# Mutating a minibinder against GltC

A methionine lies amid the β-strands of this site, its flexible, nonpolar side chain flanked in sequence by an asparagine and an arginine. It belongs to the target, the HTH-type transcriptional regulator GltC from an unclassified Roseovarius, possibly represented here by a single domain.

Target sequence: MPAILHRFAKGHPKVRINMRDTDSATIAHDLAAGRADIALASLGPQAGFERALLFSDRFGVVCPSDHPLAADWEALTWADLVDIPFIANGLCHYISDPDFRPILDRATLNVSGTDALLSLVRAGMGVTLLPELTMQDAGADITFLPLVDASIRREVWMFTPTESGMTPAALARTLRAQEIPLTH

Starting binder, 64 residues: MRRRRAVLAVDSELGTVVPTENGFEINIGGVLIRYDPDDDALVSDASLSAEELFEAIEAAAERR

In silico complex, binder last:
């Protein structure tokens, strides 16, 4: 469910786009090897590429709307989660705060996929952590509780080759298309 | 001029990319970016630099 649709009239050249769904570690490798030209990922700087932030949103605790954490909540911290069952997910690996690690280490469930994750939260199996924008289409029976530490965020970056730092494979393809001999 | 291909990689933990008949749709964390070249239109439901994404895709395709 989109909140606002933004439309452009724009003439685009007929470019064929090969799409790859993969994890961040594989994306970093593919960028370095010239197997990907552009990436949308949550990664630090990559040699040969510039990065531009597409968007950022905060992490928060996701729980049933009637969960005790949701009552009179004002400032949620890691200490508030110590005795609460926690469901881990793949995005938890992007949180480097050392105070989160004991919570993550105690998780007995690790669930891929947002739909399955939210179904378990609705069933009362525990709480989880998700970025705020993931909750845009969630029903009223679950809620998002921001952490007091606003620095705990998801950042999604677009990676593009630099003029001088193109990957060796991308540079080689460019030079061969121009009939220029290549050395790496 | 021949059309070139670009390879766009998307972190599967952040979102999905679905090819459509004439374009593609990207859903990253509930943010939807949709492109349909037959409508010559780009649709985004967030304050993303969707034009910057498409310019980057075009530039990468021209360099391949």
């Amino acid at each position: 469910m989109p909140a606002i649709l933004h439309r452009f009239a724009k003439g685009h050249p007929k470019v064929r786009i090969n799409m790859r769904d993969t994890d961040s570690a594989t994306i970093a490798h593919d960028l370095a090897a010239g197997r990907a030209d552009i990436a949308l990922a949550s990664l630090g700087p990559q040699a040969g590429f510039e990065r531009a932030l597409l968007f950022s949103d905060r992490f928060g605790v996701v729980c049933p709307s009637d969960h005790p954490l949701a009552a009179d909540w004002e400032a949620l911290t890691w200490a508030d989660l110590v005795d609460i069952p926690f469901i881990a997910n793949g995005l938890c690996h992007y949180i480097s705060d050392p105070d989160f690690r004991p919570i993550l280490d105690r998780a007995t469930l690790n669930v891929s996929g947002t739909d399955a994750l939210l179904s378990l939260v609705r069933a009362g199996m525990g709480v989880t952590l998700l970025p705020e924008l993931t909750m845009q289409d969630a029903g009223a029976d679950i809620t998002f509780l921001p952490l007091v530490d606003a620095s705990i965020r998801r950042e999604v970056w677009m990676f593009t080759p630099t003029e001088s730092g193109m990957t060796p494979a991308a540079l080689a393809r460019t030079l061969r298309a121009q009939e220029i001999p290549l050395t790496h | 001029m021949r059309r070139r291909r670009a390879v766009l990689a998307v972190d599967s933990e952040l979102g999905t990319v679905v090819p459509t008949e004439n374009g593609f749709e990207i859903n990253i964390g509930g943010v939807l970016i949709r492109y349909d070249p037959d409508d010559d239109a780009l649709v985004s439901d967030a304050s993303l630099s969707a034009e910057e994404l498409f310019e980057a895709i075009e530039a990468a395709a021209e360099r391949r």

All structures and changes in binding came from computer prediction, with nothing measured in the lab. In the starting model, the binder's first strand ran between two target segments, Arg16–Thr22 (which includes that methionine, Met19) and Asp37–Leu40, making backbone hydrogen bonds to both. Each round mutated the working design, meaning the best binder so far, and was compared with it.

## Round 1: I28V, D40E, E51S

The binder's loop residue Ile28 touched target Leu40, Phe55 and Val156. Its Asp40 hydrogen-bonded to the backbone of target Lys10 and Gly11, and its Glu51 lay against target Phe8.

Computed binding held about level, so the starting binder remained the working design. Val28 lost target Val156 and Ser51 had no lasting contact, while Glu40 formed a salt bridge with target Arg7. Gains and losses may have cancelled.

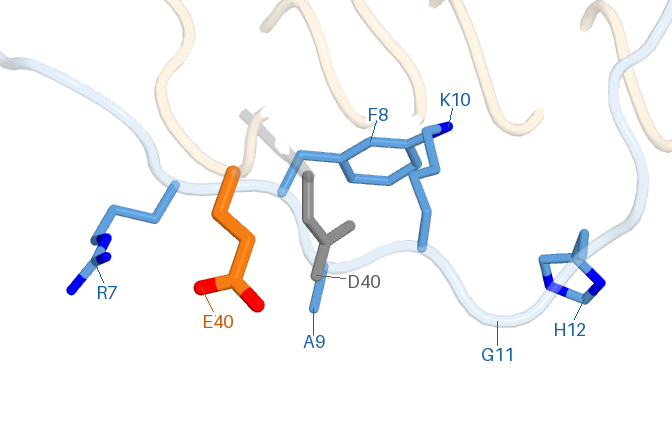
D40E near target Arg7, Lys10 and Gly11, with the old side chain gray, the new one orange and target residues blue. Dashes in these pictures mark polar contacts in a single prediction; the text goes by what most predictions agree on, which may be fewer bonds.

## Round 2: V7D, E58V

Val7, in the binder's first strand, sat against target Arg20, Arg35 and Ala36. Glu58, in its helix, hydrogen-bonded to target His12.

Computed binding went up, and both mutations entered the working design. Asp7 kept the backbone pairing and gained a hydrogen bond to target Asn18, despite lying near the like charge of target Asp37. Val58 still touched target His12. A polar residue may suit the polar surroundings of position 7, though neither mutation was tested alone.

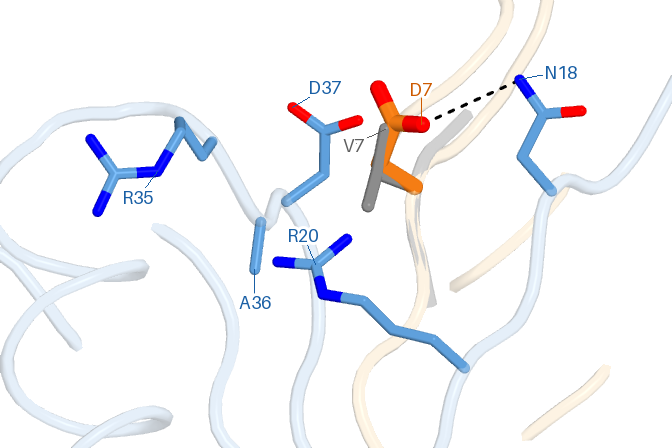
V7D among target Asn18, Arg20, Arg35 and Asp37.

## Round 3: E13M, D40Q, V43I

The binder's Glu13, in the loop after the first strand, touched target Gly90. In its fifth strand, Asp40 bonded through the backbone to target Lys10, and Val43 met target Leu5.

Computed binding fell sharply, and the variant was dropped. It could not be placed reliably on the target. Two negative charges had gone and a strand residue had grown, but their effects could not be separated.

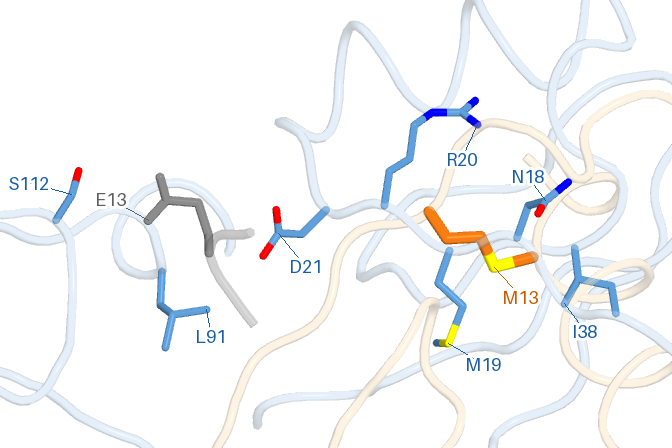
E13M, with the variant laid onto the earlier design's pose, near target Met19, Asp21 and Leu91.

## Round 4: D11S, F54L, E62D

Asp11, at the end of the binder's first strand, hydrogen-bonded to target Tyr94. In the binder's helix, Phe54 touched target Phe8 and His12, while Glu62 had no regular partner.

Computed binding went down, and none of the three was kept. Ser11 hydrogen-bonded to target Ser24 and Tyr94, Leu54 reached only target Phe8, and Asp62 stayed free. Losing the charge at 11 or the aromatic ring at 54 may have been the cost.

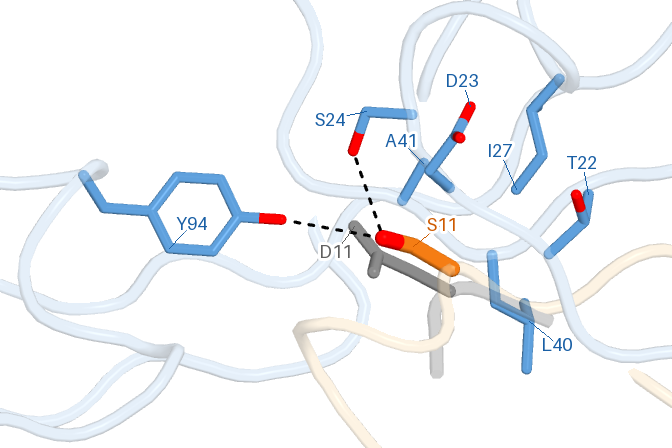
D11S beside target Ser24, Ala41 and Tyr94.

## Round 5: L8P, R63L

The binder's Leu8 paired through its backbone with target Asn18 and Arg20, and its side chain met target Met19 and Ile38. Arg63, late in the binder's helix, formed a salt bridge with target Glu163.

The result was a large drop in computed binding, with no trustworthy pose, and the pair was discarded. Proline lacks a backbone NH and fits poorly within a strand, making it the likelier cause, although leucine also ruled out the salt bridge.

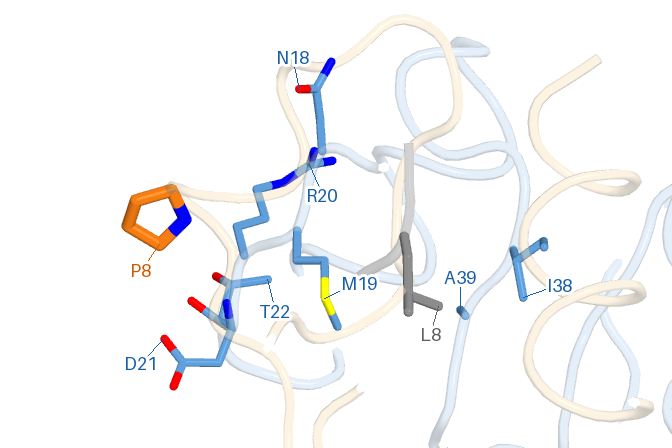
L8P, with the variant superimposed on the earlier pose, alongside target Asn18, Met19, Arg20 and Ile38.

## Round 6: R4K, L14M, E55D

The binder's Arg4 made backbone hydrogen bonds with target Arg16, and its loop residue Leu14 rested on target Ala41, Ser42 and Val156. Glu55, in its helix, had no stable contact.

Conservative as these mutations were, computed binding declined and the working design stood. The variant's placement was uncertain, leaving no contacts to explain the loss.

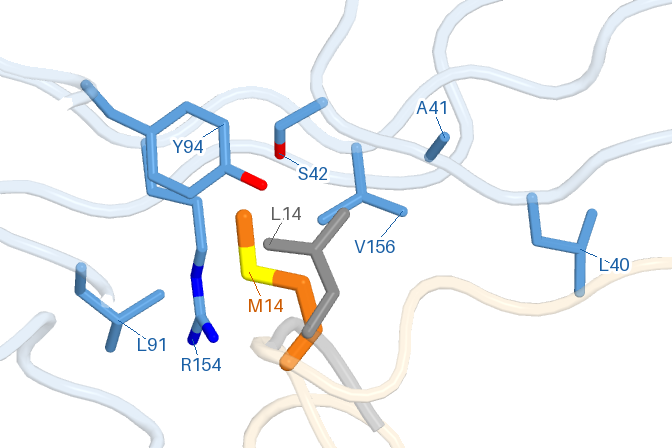
L14M with target Ala41, Ser42 and Val156.

## Round 7: A9E, L14I, R63I

Ala9, in the binder's first strand, faced target Ile27 and paired with the backbone of target Ile38 and Leu40. The binder's Leu14 touched target Ala41, Ser42 and Val156, and its Arg63 bridged to target Glu163.

Computed binding went down, and the variant, which had no dependable pose, was set aside. A glutamate may fit badly against nonpolar target Ile27, but the reshaped residue 14 or the missing positive charge could also be responsible.

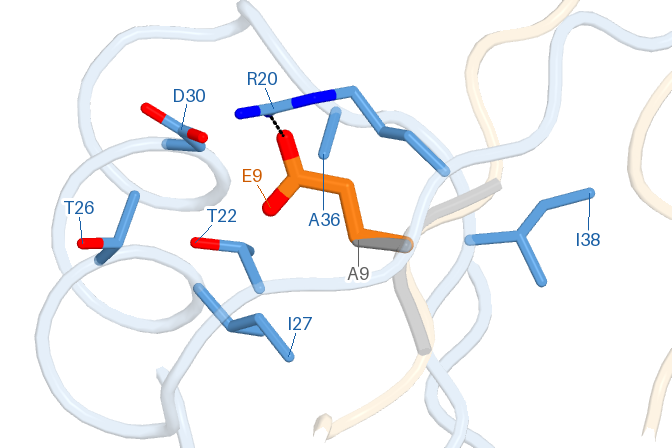
A9E near target Ile27, Ala36 and Ile38.

## Round 8: S47N, A56G

The binder's loop residue Ser47 touched target His6, and Ala56 in its helix touched target Met158.

This pair lowered computed binding and was not adopted. Asn47 found no consistent partner, and Gly56 only grazed target Ile38, Met158 and Thr160. Glycine removes a methyl group and tends to loosen helices, so both mutations may have contributed.

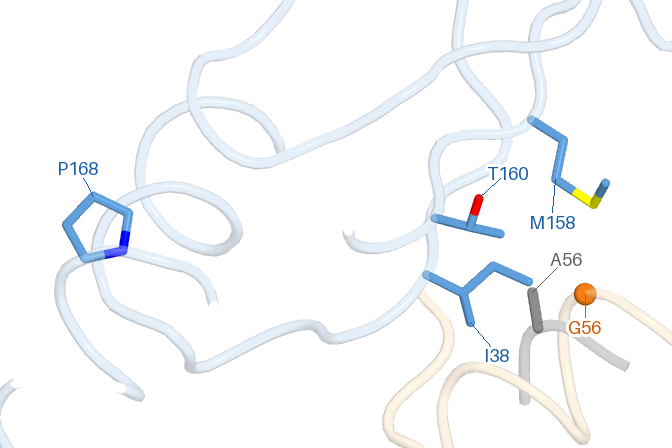
A56G facing target Ile38, Met158 and Thr160.

## Round 9: S47I

The binder's Ser47, next to target His6, was now mutated by itself.

Computed binding decreased, so serine stayed. Ile47 left target His6 and merely brushed target Leu54. Since asparagine had lost the same contact, this loop position probably suits a small side chain.

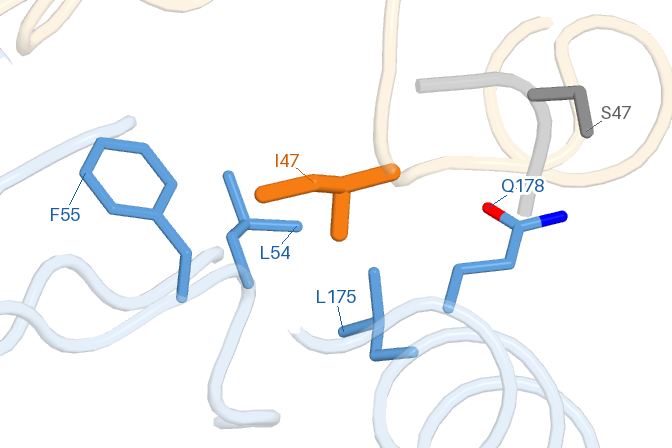
S47I, with the old binder laid onto the new pose, near target Leu54 and Phe55.

## Round 10: L8I, S12Y

The binder's Leu8 lay against target Met19 and Ile38. Ser12, just past the first strand, touched target Asp21 and Thr22 and hydrogen-bonded to the backbone of the latter.

Computed binding went down, and the pair was rejected. Ile8 kept the strand pairing and also reached target Ile17. Tyr12 extended to target Asp23 but lost serine's extra hydrogen bond to target Thr22, a plausible source of the decline.

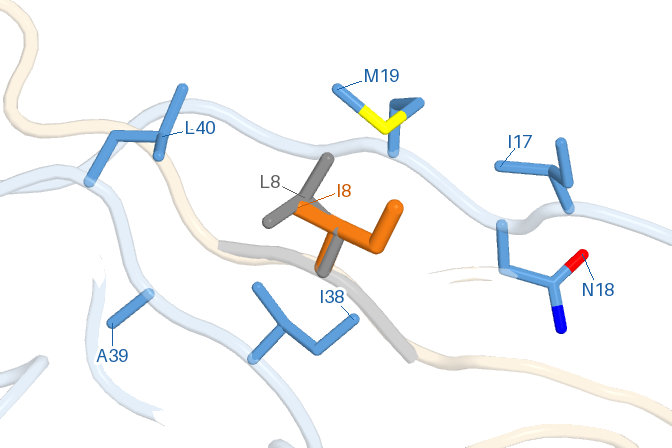
L8I among target Ile17, Met19 and Ile38.

## Round 11: R4Y, V10E, R63M

In the binder's first strand, Arg4 paired with target Arg16, while Val10 paired with target Arg20 and Thr22 and touched target Asp21 and Leu40. The binder's Arg63 held its salt bridge to target Glu163.

Computed binding dropped steeply, no credible pose emerged, and nothing was carried forward. Glu10 would put a negative charge beside an aspartate and a leucine, which seems unfavorable, but two arginines were removed at the same time.

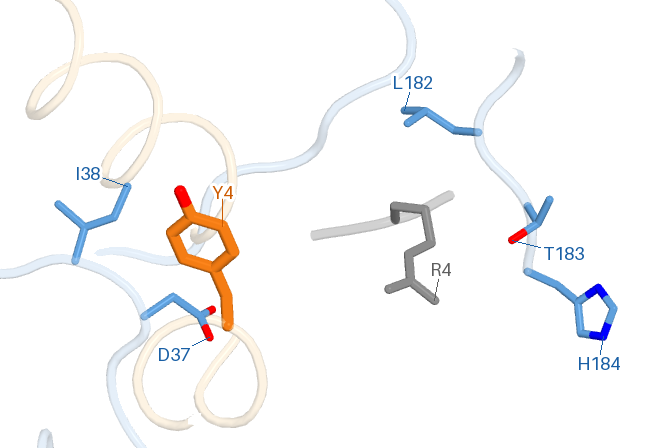
R4Y, with the variant placed on the earlier pose, near target Asp37, Ile38 and Leu182.

## Round 12: E13F

The binder's loop residue Glu13 lay against target Gly90.

Phenylalanine alone sent computed binding far down, so glutamate was retained. The complex could not be modelled with confidence. Together with the methionine variant of round 3, this suggests that the position needs a charged or polar side chain.

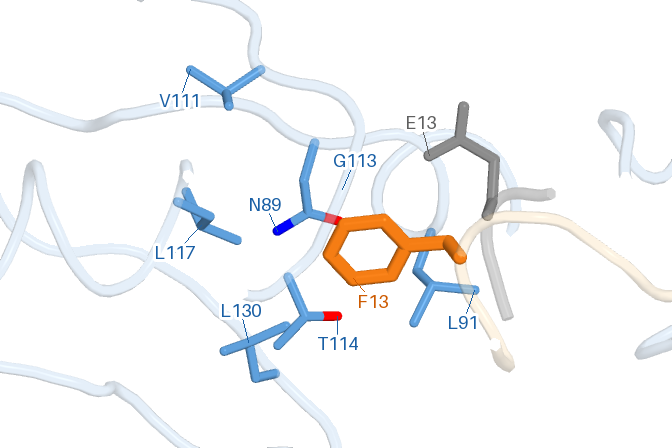
E13F near target Asn89, Leu91 and Val111.

## Round 13: A46V, A61E

The binder's loop residue Ala46 made only slight contact with target His6, and Ala61 in its helix sat against target Val15.

Computed binding was lower, and both alanines remained. The pose was unreliable, so the cause is uncertain, though a long, charged residue at 61 may be ill suited to the nonpolar target Val15.

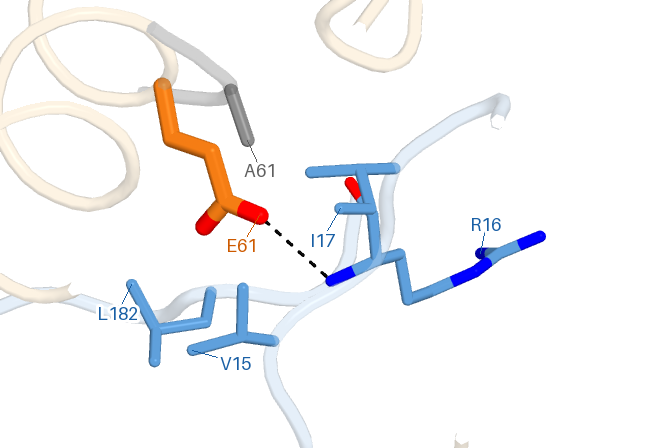
A61E beside target Val15, Arg16 and Ile17.

## Round 14: P19Q, I28F, A46Q

Pro19, in the binder's second strand, had no persistent contact. In its loops, Ile28 touched target Leu40 and Val156, and Ala46 skimmed target His6.

Computed binding rose, and all three joined the working design. Gln19 hydrogen-bonded to the backbone of target Ile17 and Met19. Phe28 spanned target Leu40, Phe55 and Val156, with a backbone hydrogen bond to target Arg154. Gln46 touched target Leu133 and hydrogen-bonded to target Gln136. Fuller coverage of a nonpolar patch and the new polar links may each have helped.

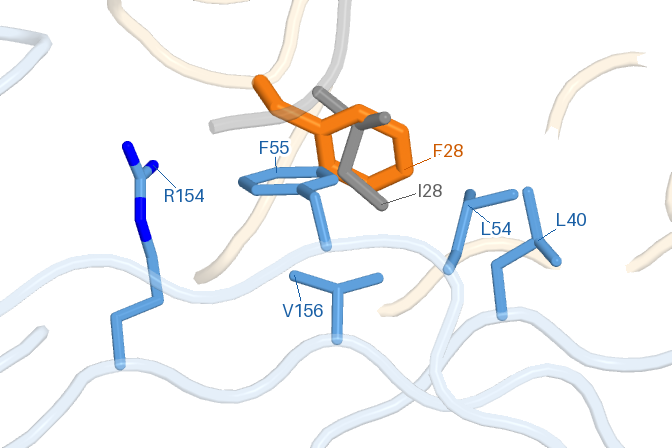
I28F with target Leu40, Phe55, Arg154 and Val156.

## Round 15: I33N

Ile33, in the binder's fourth strand, had only a glancing contact with target Leu54.

A large fall in computed binding followed, with no convincing pose, and isoleucine was kept. So small a contact hardly explains this. The isoleucine may instead support the binder's own fold, which a polar asparagine could disturb.

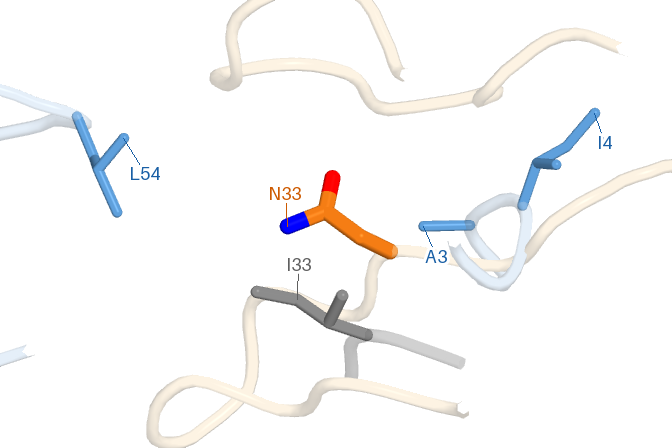
I33N near target Ala3, Ile4 and Leu54.

## Round 16: L8I

The binder's Leu8 now touched target Met19, Ile38 and Leu40, while pairing with the backbone of target Asn18 and Arg20.

Computed binding went up, and Ile8 became part of the working design. It kept the pairing and the contacts with target Met19 and Ile38, while the binder's nearby Val10 and Asp11 picked up target Asp21 and Ile27, respectively. Isoleucine's β-branched shape favors strands and may have steadied this one. That points to S12Y as the liability in round 10, although the working design had since changed.

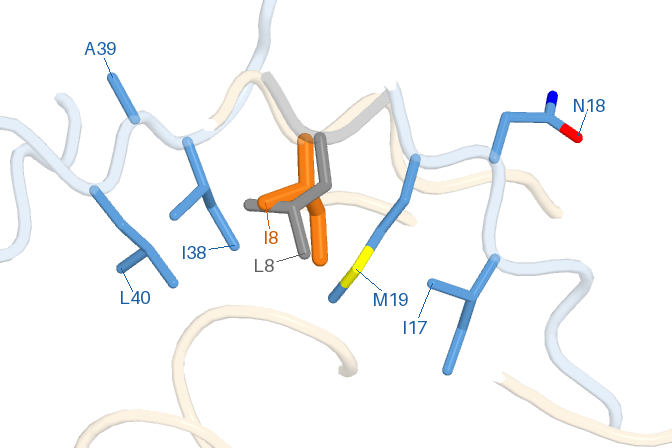
L8I alongside target Met19, Ile38 and Leu40.

## Round 17: A6V, V17S, F54Y

Ala6, in the binder's first strand, paired with target Arg16 and Asn18. Val17, in its second, touched target Met19 and Asp21, and Phe54 in its helix met target Phe8.

Computed binding climbed sharply, and all three were kept. Val6 preserved the pairing and reached target Ile17. Ser17 still touched target Met19 and added a side-chain hydrogen bond to target Asp21, while Tyr54 stayed on target Phe8. The new nonpolar contact and hydrogen bond are both plausible reasons, but neither was isolated.

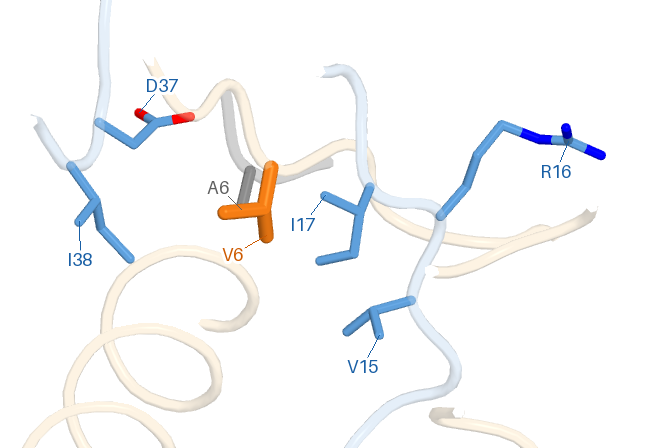
A6V near target Val15, Arg16 and Ile17.

## The final design

The round 17 variant was the best overall, with a confidently modelled interface and computed binding far above the start. It carried A6V, V7D, L8I, V17S, P19Q, I28F, A46Q, F54Y and E58V.

Final binder: MRRRRVDIAVDSELGTSVQTENGFEINFGGVLIRYDPDDDALVSDQSLSAEELYEAIVAAAERR

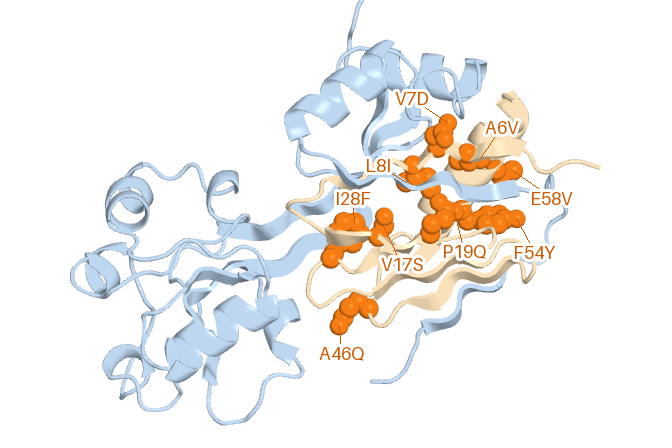
The final complex, with the target pale blue, the binder pale orange and side chains that differ from the start as orange spheres.

## What this target wants

The predictions favored an unbroken binder strand, residues 4–11, paired with the target's backbone on both sides. They preferred β-branched, nonpolar residues at binder positions 6 and 8, against target Ile17, Met19 and Ile38, and Phe28 over target Leu40, Phe55 and Val156. An aromatic residue at 54 covered target Phe8.

Around this core, the favored binders matched polar groups: Asp7 to target Asn18, Asp11 to target Ser24 and Tyr94, Ser12 to target Thr22, Ser17 to target Asp21, Gln19 to the target's backbone, and Gln46 to target Gln136. Most of these preferences rest on grouped mutations.

Single mutations argued against phenylalanine at binder position 13, asparagine at 33 and isoleucine at 47. With less certainty, the predictions also disfavored proline at 8, glutamate at 9, 10 or 61, a bulky ring at 12, glycine at 56, and replacing Leu14 or Arg63.